A nanobody against a DUF6916 domain from a Burkholderiales bacterium

The starting design is a 124-residue nanobody that sits against a short stretch of its target, the DUF6916 domain-containing protein of a Burkholderiales bacterium. Every structure here is predicted, and every change in binding is a computational model's judgment of such a structure, not a measurement.

Target sequence: MELDHIRAEDFEAHLGKGLELRAATTALELELVALHRLPAHGMRAQPPFSLTLRGGRDVVLGQGMVVLAHPALGPLEVFLVPIGPDARGMRYEITFN

Starting nanobody: QVQLVESGGGLVQAGGSLTLSCVASGRTFSLQAMGWFRQAPGKEREFVAAIIWSNGTTNYADSVKGRFTISRDDAKNTVYLQMNSLKPEETAVYYCAANTENFITTNSDYYDYWGQGTQVTVSS

The two are predicted to dock like this:
């Protein structure tokens, strides 16, 4: 699947649910906690959006390419950015831009 | 291979402060994360703090949040642990640890490299 064709709607059913991410030798389940639609810029096939995910504090992933195992779309190679903790765990962002 | 050397340990009164340093040498370009564990007599080695090199993301044990600060100096391949408001129960050997994978964890089994340790003694 080309990432330019992935839609925010492909993730809406997963809000509040776990998604598996794989980085090198580590796999984590992160909760999808928010979906943000972004202003269109015309350079992408589908409107851009971002995901906010939350994991625990016992394993914290660094910034970099990871594989998101989407239940319907299969493995997606995406760029993960840790954006700091909150009261419930470590937060991450993935942007489809 | 990578070698880690800790320094800055010593004797300090309760409520006092210390700064620990850990210098990495060798094939340091492979390091992705560095951090600190500690082991008190009769206890298991426990996580204190760690930092990811790429963007400076940190994680702290709950027992030290707000009192300890981990930081890095990329030019010197050095991490620092600033320990403020020290308590007698924080008496331990403090170990520097490093990982070549792009994550930090509280599980000591996942760190590839370890220093020899530096003693911190907090008197009451």
């Amino acid at each position: 699947m080309e990432l330019d064709h992935i839609r925010a709607e492909d993730f809406e059913a997963h809000l509040g649910k776990g998604l598996e991410l794989r980085a090198a030798t580590t796999a984590l389940e992160l909760e999808l906690v928010a979906l943000h639609r972004l202003p269109a810029h015309g350079m992408r096939a589908q409107p851009p959006f971002s995901l906010t995910l939350r994991g625990g504090r016992d394993v914290v992933l660094g910034q970099g390419m990871v594989v998101l195992a989407h239940p319907a779309l299969g493995p997606l190679e995406v760029f993960l950015v840790p954006i700091g903790p909150d009261a419930r765990g470590m937060r991450y962002e993935i942007t489809f831009n | 291979q990578v070698q880690l050397v800790e320094s800055g340990g010593g004797l300090v009164q309760a409520g006092g402060s210390l700064t620990l340093s850990c210098v990495a040498s060798g094939r340091t370009f492979s390091l992705q994360a560095m951090g600190w564990f500690r082991q008190a007599p009769g206890k298991e080695r426990e996580f204190v703090a760690a930092i990811i090199w790429s963007n400076g993301t940190t994680n702290y044990a709950d027992s030290v949040k707000g009192r300890f600060t981990i930081s890095r100096d990329d030019a010197k391949n050095t991490v620092y642990l600033q320990m403020n408001s020290l308590k007698p129960e924080e008496t331990a050997v403090y170990y520097c640890a490093a990982n070549t994978e792009n994550f930090i964890t509280t599980n000591s089994d996942y760190y590839d490299y370890w220093g020899q340790g530096t003693q911190v003694t907090v008197s009451s």

Residues are numbered sequentially along each chain, not by an antibody scheme. The nanobody's CDR3 runs beside the target strand V59 to L61 and its flanking loops. Binder N102, I104 and T106 form backbone-to-backbone hydrogen bonds with target G62, V60 and D58, respectively, while binder F103 rests on target T26 and L61. From CDR2, I52, T57 and N59 reach target V60, G62, P82 and R57. Each step makes one replacement in the template, the best design so far.

Step 1 is I52Y, at a CDR2 isoleucine that lies against target V60 and G62. Computed binding goes down sharply. The variant has no reliable pose, so its contacts are unknown, but a tyrosine ring may be too large for a place so near the target's backbone.

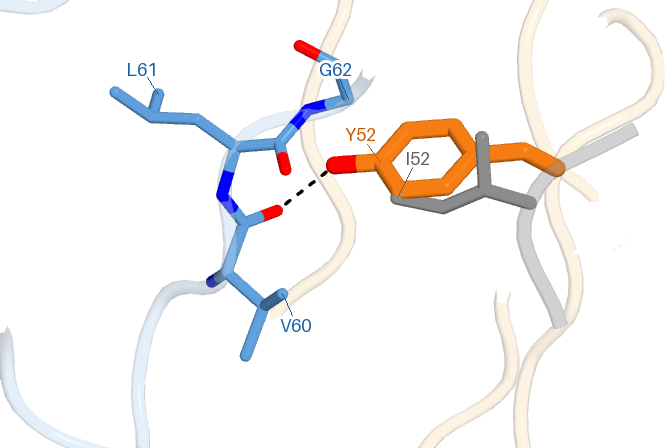
The I52Y replacement beside target V60, L61 and G62, with the old side chain in gray, the new one in orange and the target's residues in blue. Only one of the repeated predictions is pictured each time, with dashes for its possible hydrogen bonds; the discussion ignores those that don't recur across predictions.

Step 2, N102K, changes a CDR3 asparagine that pairs backbones with target G62, presses against it and hydrogen-bonds to the backbone of Q63. The variant is a much poorer predicted binder and cannot be placed with confidence. A long, charged lysine probably cannot reproduce the short amide's hydrogen bonding.

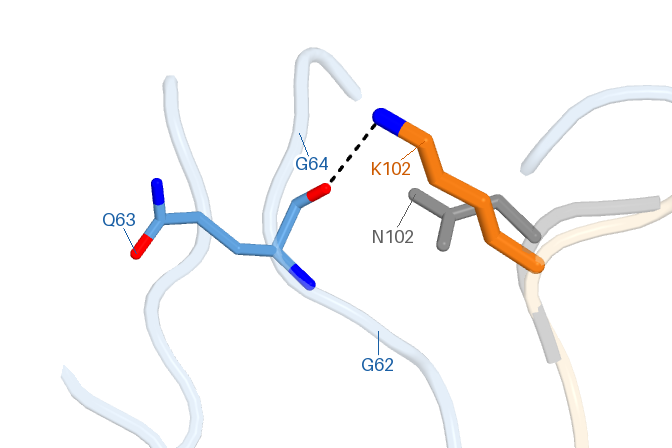
N102K, with target G62, Q63 and G64.

In step 3, E101S replaces a CDR3 glutamate that only grazes target A24 and T25. The replacement is predicted to be deleterious, and the pose becomes uncertain. So faint a contact does not explain the loss, though the glutamate might help shape its own loop.

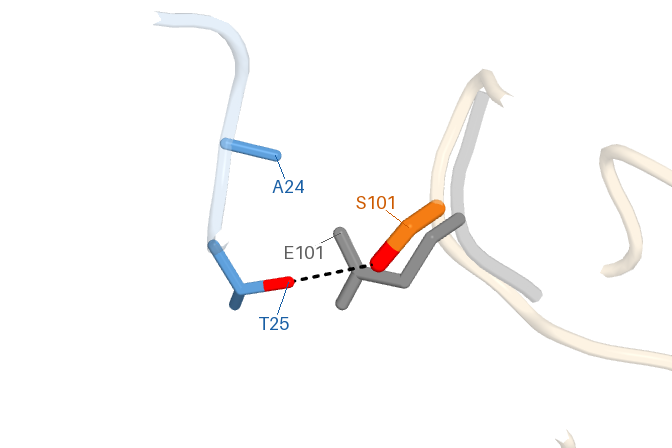
E101S, with target A24 and T25.

Step 4 is T57Y, where the CDR2 threonine leans on target P82. Computed binding goes down, and no dependable pose emerges. The ring may need more room than the space beside the proline offers.

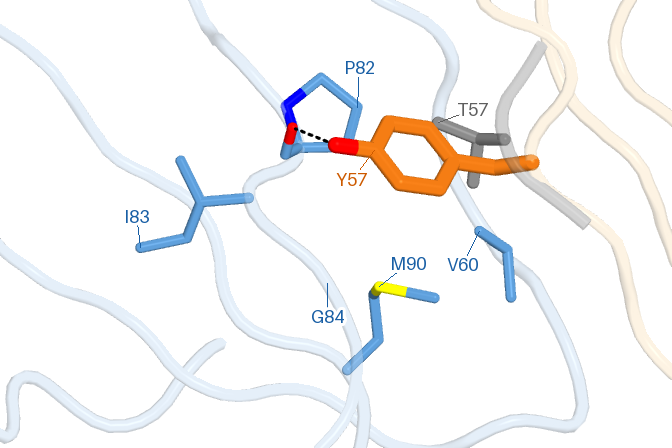
T57Y, with target V60, P82, I83, G84 and M90.

Step 5, I104Y, concerns the CDR3 isoleucine that meets target V60 through both backbone hydrogen bonding and packing. This is predicted to be strongly deleterious, and the model finds no convincing arrangement. Isoleucine is compact, nonpolar and well suited to an extended backbone, and the pairing with the target may depend on that combination.

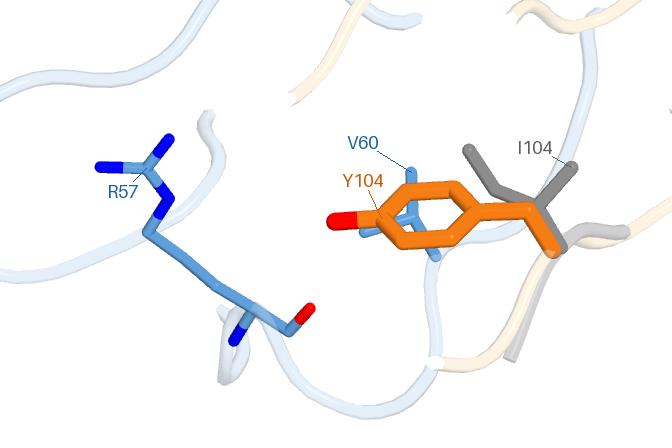
I104Y, with target R57 and V60.

Step 6 makes N55D in CDR2, where the asparagine just brushes target Q63 and P82. The variant is a better predicted binder. The aspartate lies against Q63 and hydrogen-bonds to its backbone, plausibly because a carboxylate is a strong acceptor for a backbone NH. Elsewhere, binder F103 gains contact with target V59, and binder I104 loses its packing on V60. N55D is carried into the template.

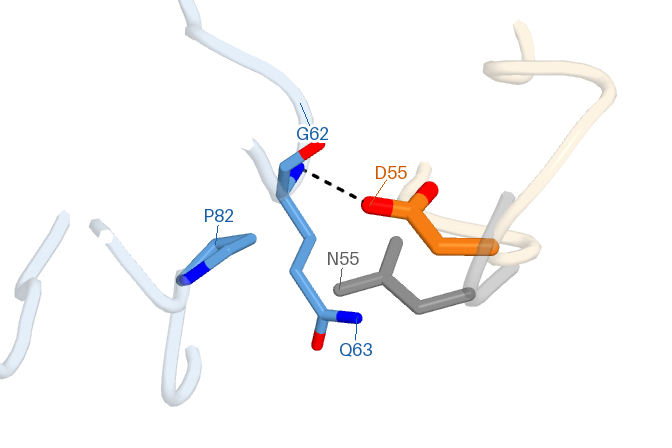
N55D, with target G62, Q63 and P82.

Step 7 is I104E, at a residue now linked to target V60 by backbone hydrogen bonding alone. Computed binding goes down steeply, with no trustworthy pose. The side chain's identity appears to matter even without direct packing, and a flexible, charged glutamate shares little with isoleucine.

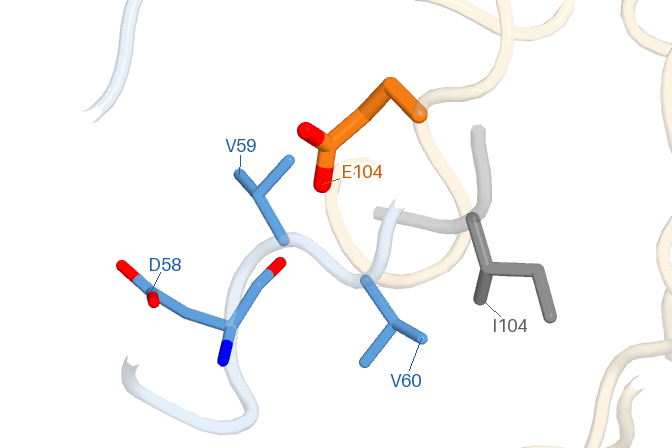
I104E laid onto the template's pose, with target D58, V59 and V60.

In step 8, F103M replaces the CDR3 ring that rests on target T26, V59 and L61. Computed binding goes up. Methionine touches the same residues, so the contacts alone do not account for the gain, but its flexible nonpolar chain may follow this surface more closely than a rigid ring. The template now carries N55D and F103M.

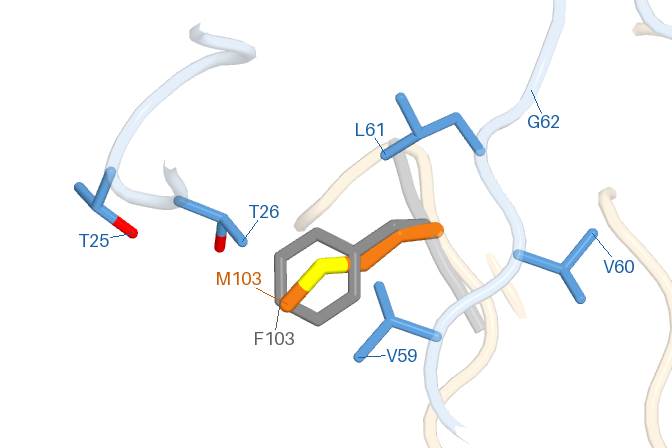
F103M, with target T25, T26, V59, V60, L61 and G62.

Step 9, N59D, alters a CDR2 asparagine that hydrogen-bonds to both the backbone and the side chain of target R57 and lies against V60. The result is a far poorer predicted binder. The aspartate forms a salt bridge with R57 and still touches V60, but the backbone hydrogen bond is gone, and binder M103 loses target V59. Aspartate has no donor to offer a backbone carbonyl, and the salt bridge apparently does not compensate.

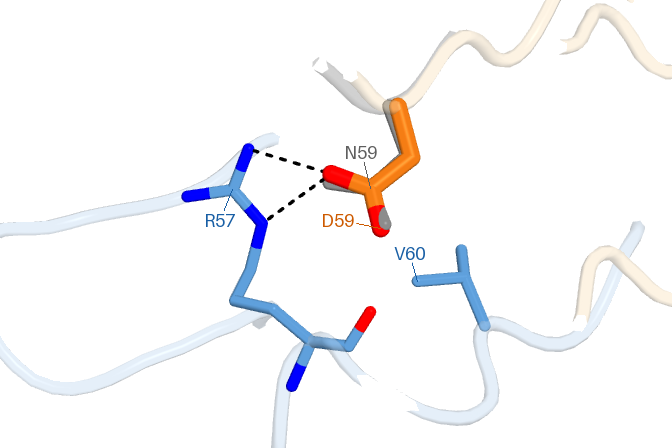
N59D, with target R57 and V60.

Step 10 is T106N, at the CDR3 threonine that pairs backbones with target D58 and sits against it. The replacement is predicted to be deleterious. Asparagine keeps both contacts, leaving no visible cause, although threonine's branched side chain may better support an extended backbone.

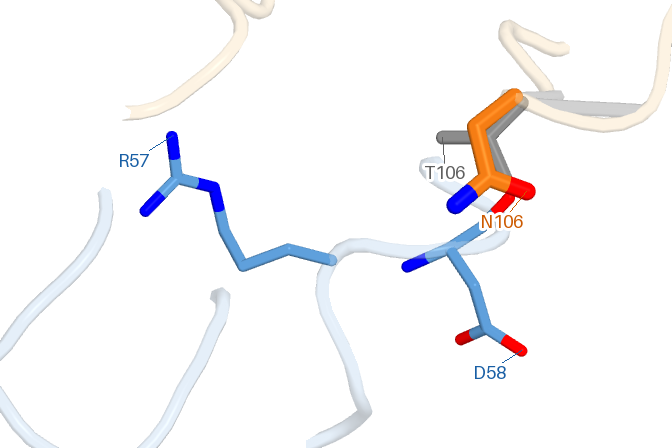
T106N, with target R57 and D58.

Step 11, N59W, returns to the asparagine that hydrogen-bonds to target R57 and touches V60. This one is predicted to be beneficial. Tryptophan keeps a hydrogen bond to the R57 backbone and spreads across target R57, V60, P85, G89 and M90. In addition, framework residue D62 of the binder forms a salt bridge with R57, and binder T106 gains a hydrogen bond to target D58. The indole probably succeeds by offering a donor, which aspartate lacks, together with a broad nonpolar face. N59W joins N55D and F103M in the template.

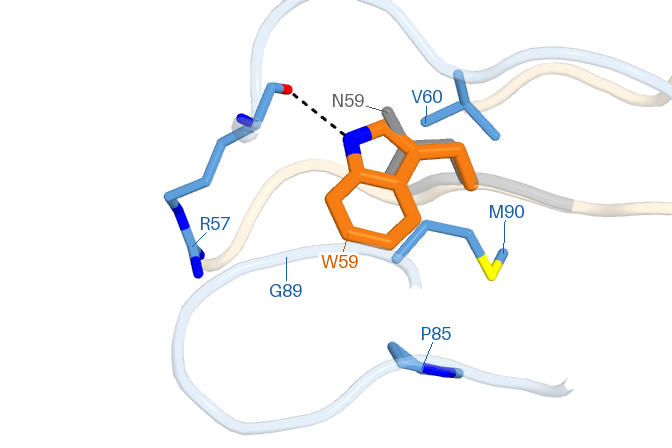
N59W, with target R57, V60, P85, G89 and M90.

Step 12 is I52N, at an isoleucine whose packing partner is now target G62 alone. Computed binding goes down by a wide margin, and the pose is unresolved. Taken with I52Y, this suggests that the position needs both moderate size and nonpolar character.

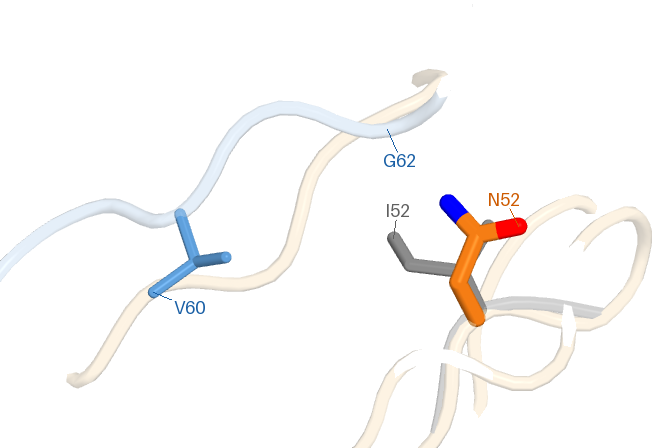
I52N, with target V60 and G62.

In step 13, T58L changes a CDR2 threonine that scarcely reaches target M90. The replacement is predicted to be neutral. Leucine is just as marginal a neighbour of M90, so the side chain probably has little part in the interface. The template keeps its threonine.

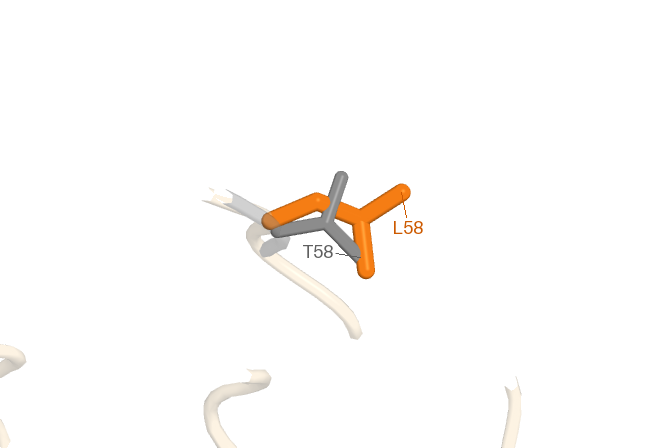
T58L, with no target residue near enough to be drawn.

Step 14, I104L, exchanges the isoleucine paired with the backbone of target V60 for its isomer. The variant is a much poorer predicted binder. Yet leucine keeps the backbone bonding and packs against V60, and binder I52 gains contact with target L61. These contacts do not explain the loss. Moving the branch away from the beta carbon may disturb the loop's preferred shape.

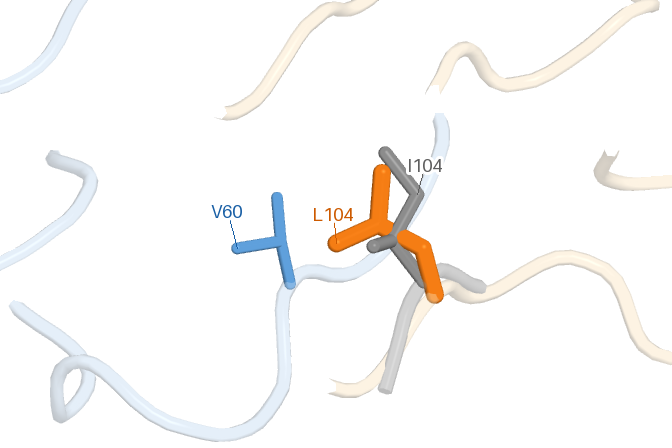
I104L, with target V60.

Step 15 puts threonine in place of the same V60-paired isoleucine, as I104T. Computed binding goes down heavily, although the backbone bonding survives. Threonine is also beta-branched but is smaller and polar, so branching alone seems insufficient.

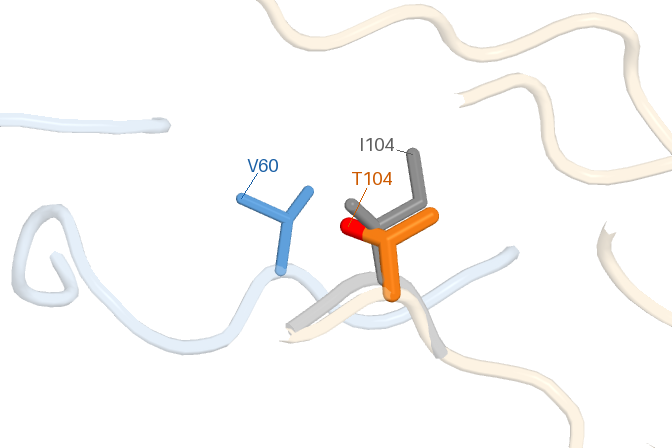
I104T, with target V60.

Step 16 is I104F, again opposite the backbone of target V60. It is predicted to be highly deleterious and yields no credible pose. Neither ring tried here is tolerated, and the series as a whole points to a need for isoleucine's particular shape as well as its nonpolar character.

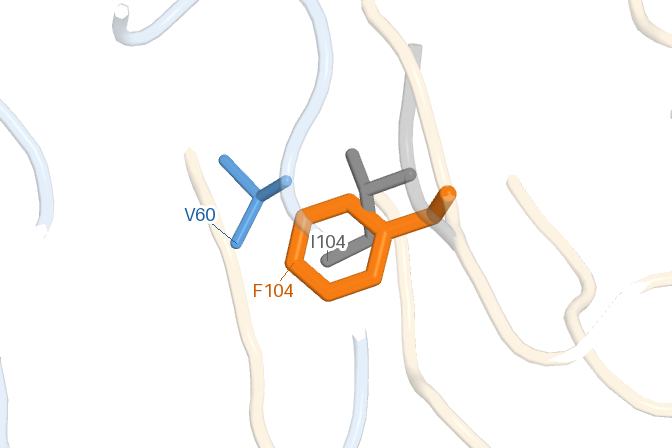
I104F, with target V60.

In step 17, T57F replaces the binder threonine resting on target P82. The variant is a far poorer predicted binder. The ring contacts target V60 and M90 instead, while binder D55 loses its hold on target Q63 and binder W59 loses G89. As suspected for tyrosine, a bulky group here seems to push its neighbours out of place.

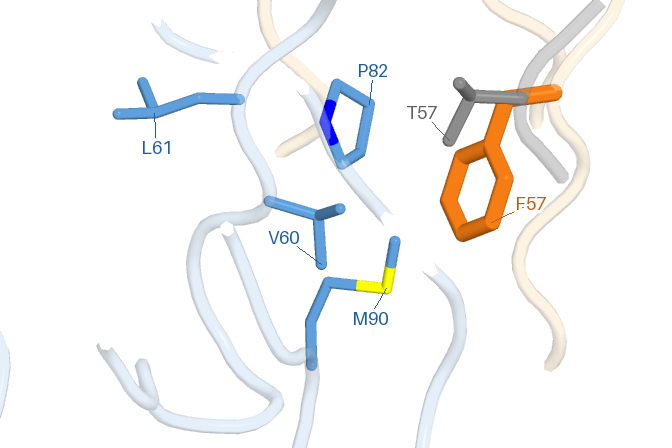
T57F, with target V60, L61, P82 and M90.

Step 18 is N102D, at the binder asparagine that hydrogen-bonds to the backbones of target G62 and Q63. Computed binding goes down greatly. The aspartate only skims target L61, G62 and Q63, and packing is lost between binder D55 and Q63 and between binder T57 and P82. With lysine also disfavored, the position probably needs a short, neutral amide that can both donate and accept hydrogen bonds.

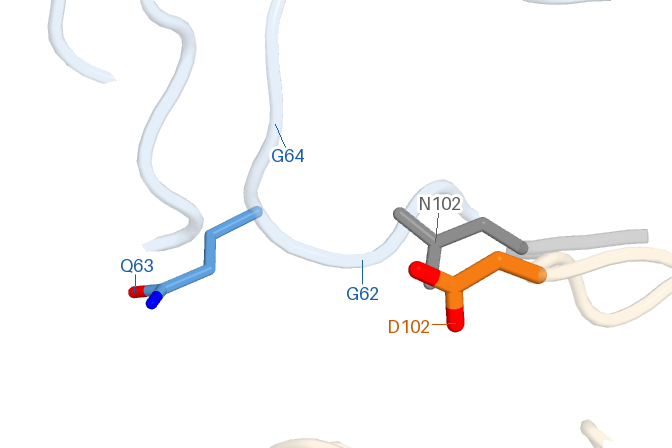
N102D, with target G62, Q63 and G64.

The best design overall is the template from step 11, carrying N55D, N59W and F103M. It is a far better predicted binder than the starting nanobody, and its interface is modelled with confidence.

Final nanobody: QVQLVESGGGLVQAGGSLTLSCVASGRTFSLQAMGWFRQAPGKEREFVAAIIWSDGTTWYADSVKGRFTISRDDAKNTVYLQMNSLKPEETAVYYCAANTENMITTNSDYYDYWGQGTQVTVSS

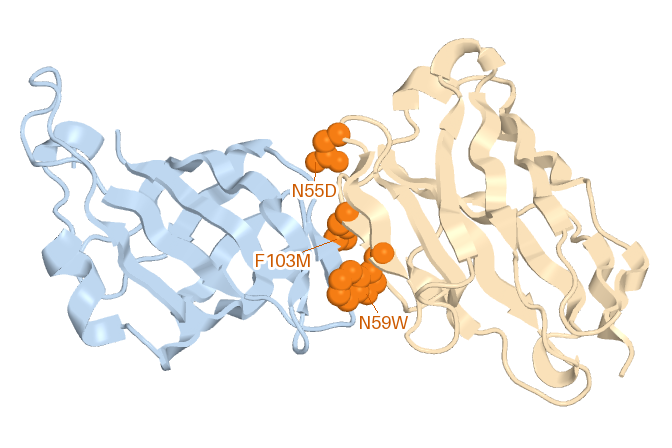
The whole final complex, with the target in pale blue, the binder in pale orange and the side chains that differ from the start as orange spheres.

The predictions favor a binder whose CDR3 pairs with the target backbone from D58 to G62, using asparagine at 102, isoleucine at 104 and threonine at 106. Between them, methionine at 103 is preferred to phenylalanine over target T26, V59 and L61. In CDR2 they favor isoleucine at 52 against target G62, aspartate at 55 for the Q63 backbone and a small threonine at 57 beside P82. Binder position 59 is where bulk pays, with tryptophan bonding to the target's R57 backbone and covering the surface out to P85, G89 and M90.

They disfavor aromatic rings at binder positions 52, 57 and 104, a polar residue at 52, either charge at 102, and aspartate at 59 despite its salt bridge. Even close relatives of isoleucine at 104 are best avoided, and E101 is worth keeping for all its faint contact, whereas position 58 accepts threonine or leucine alike.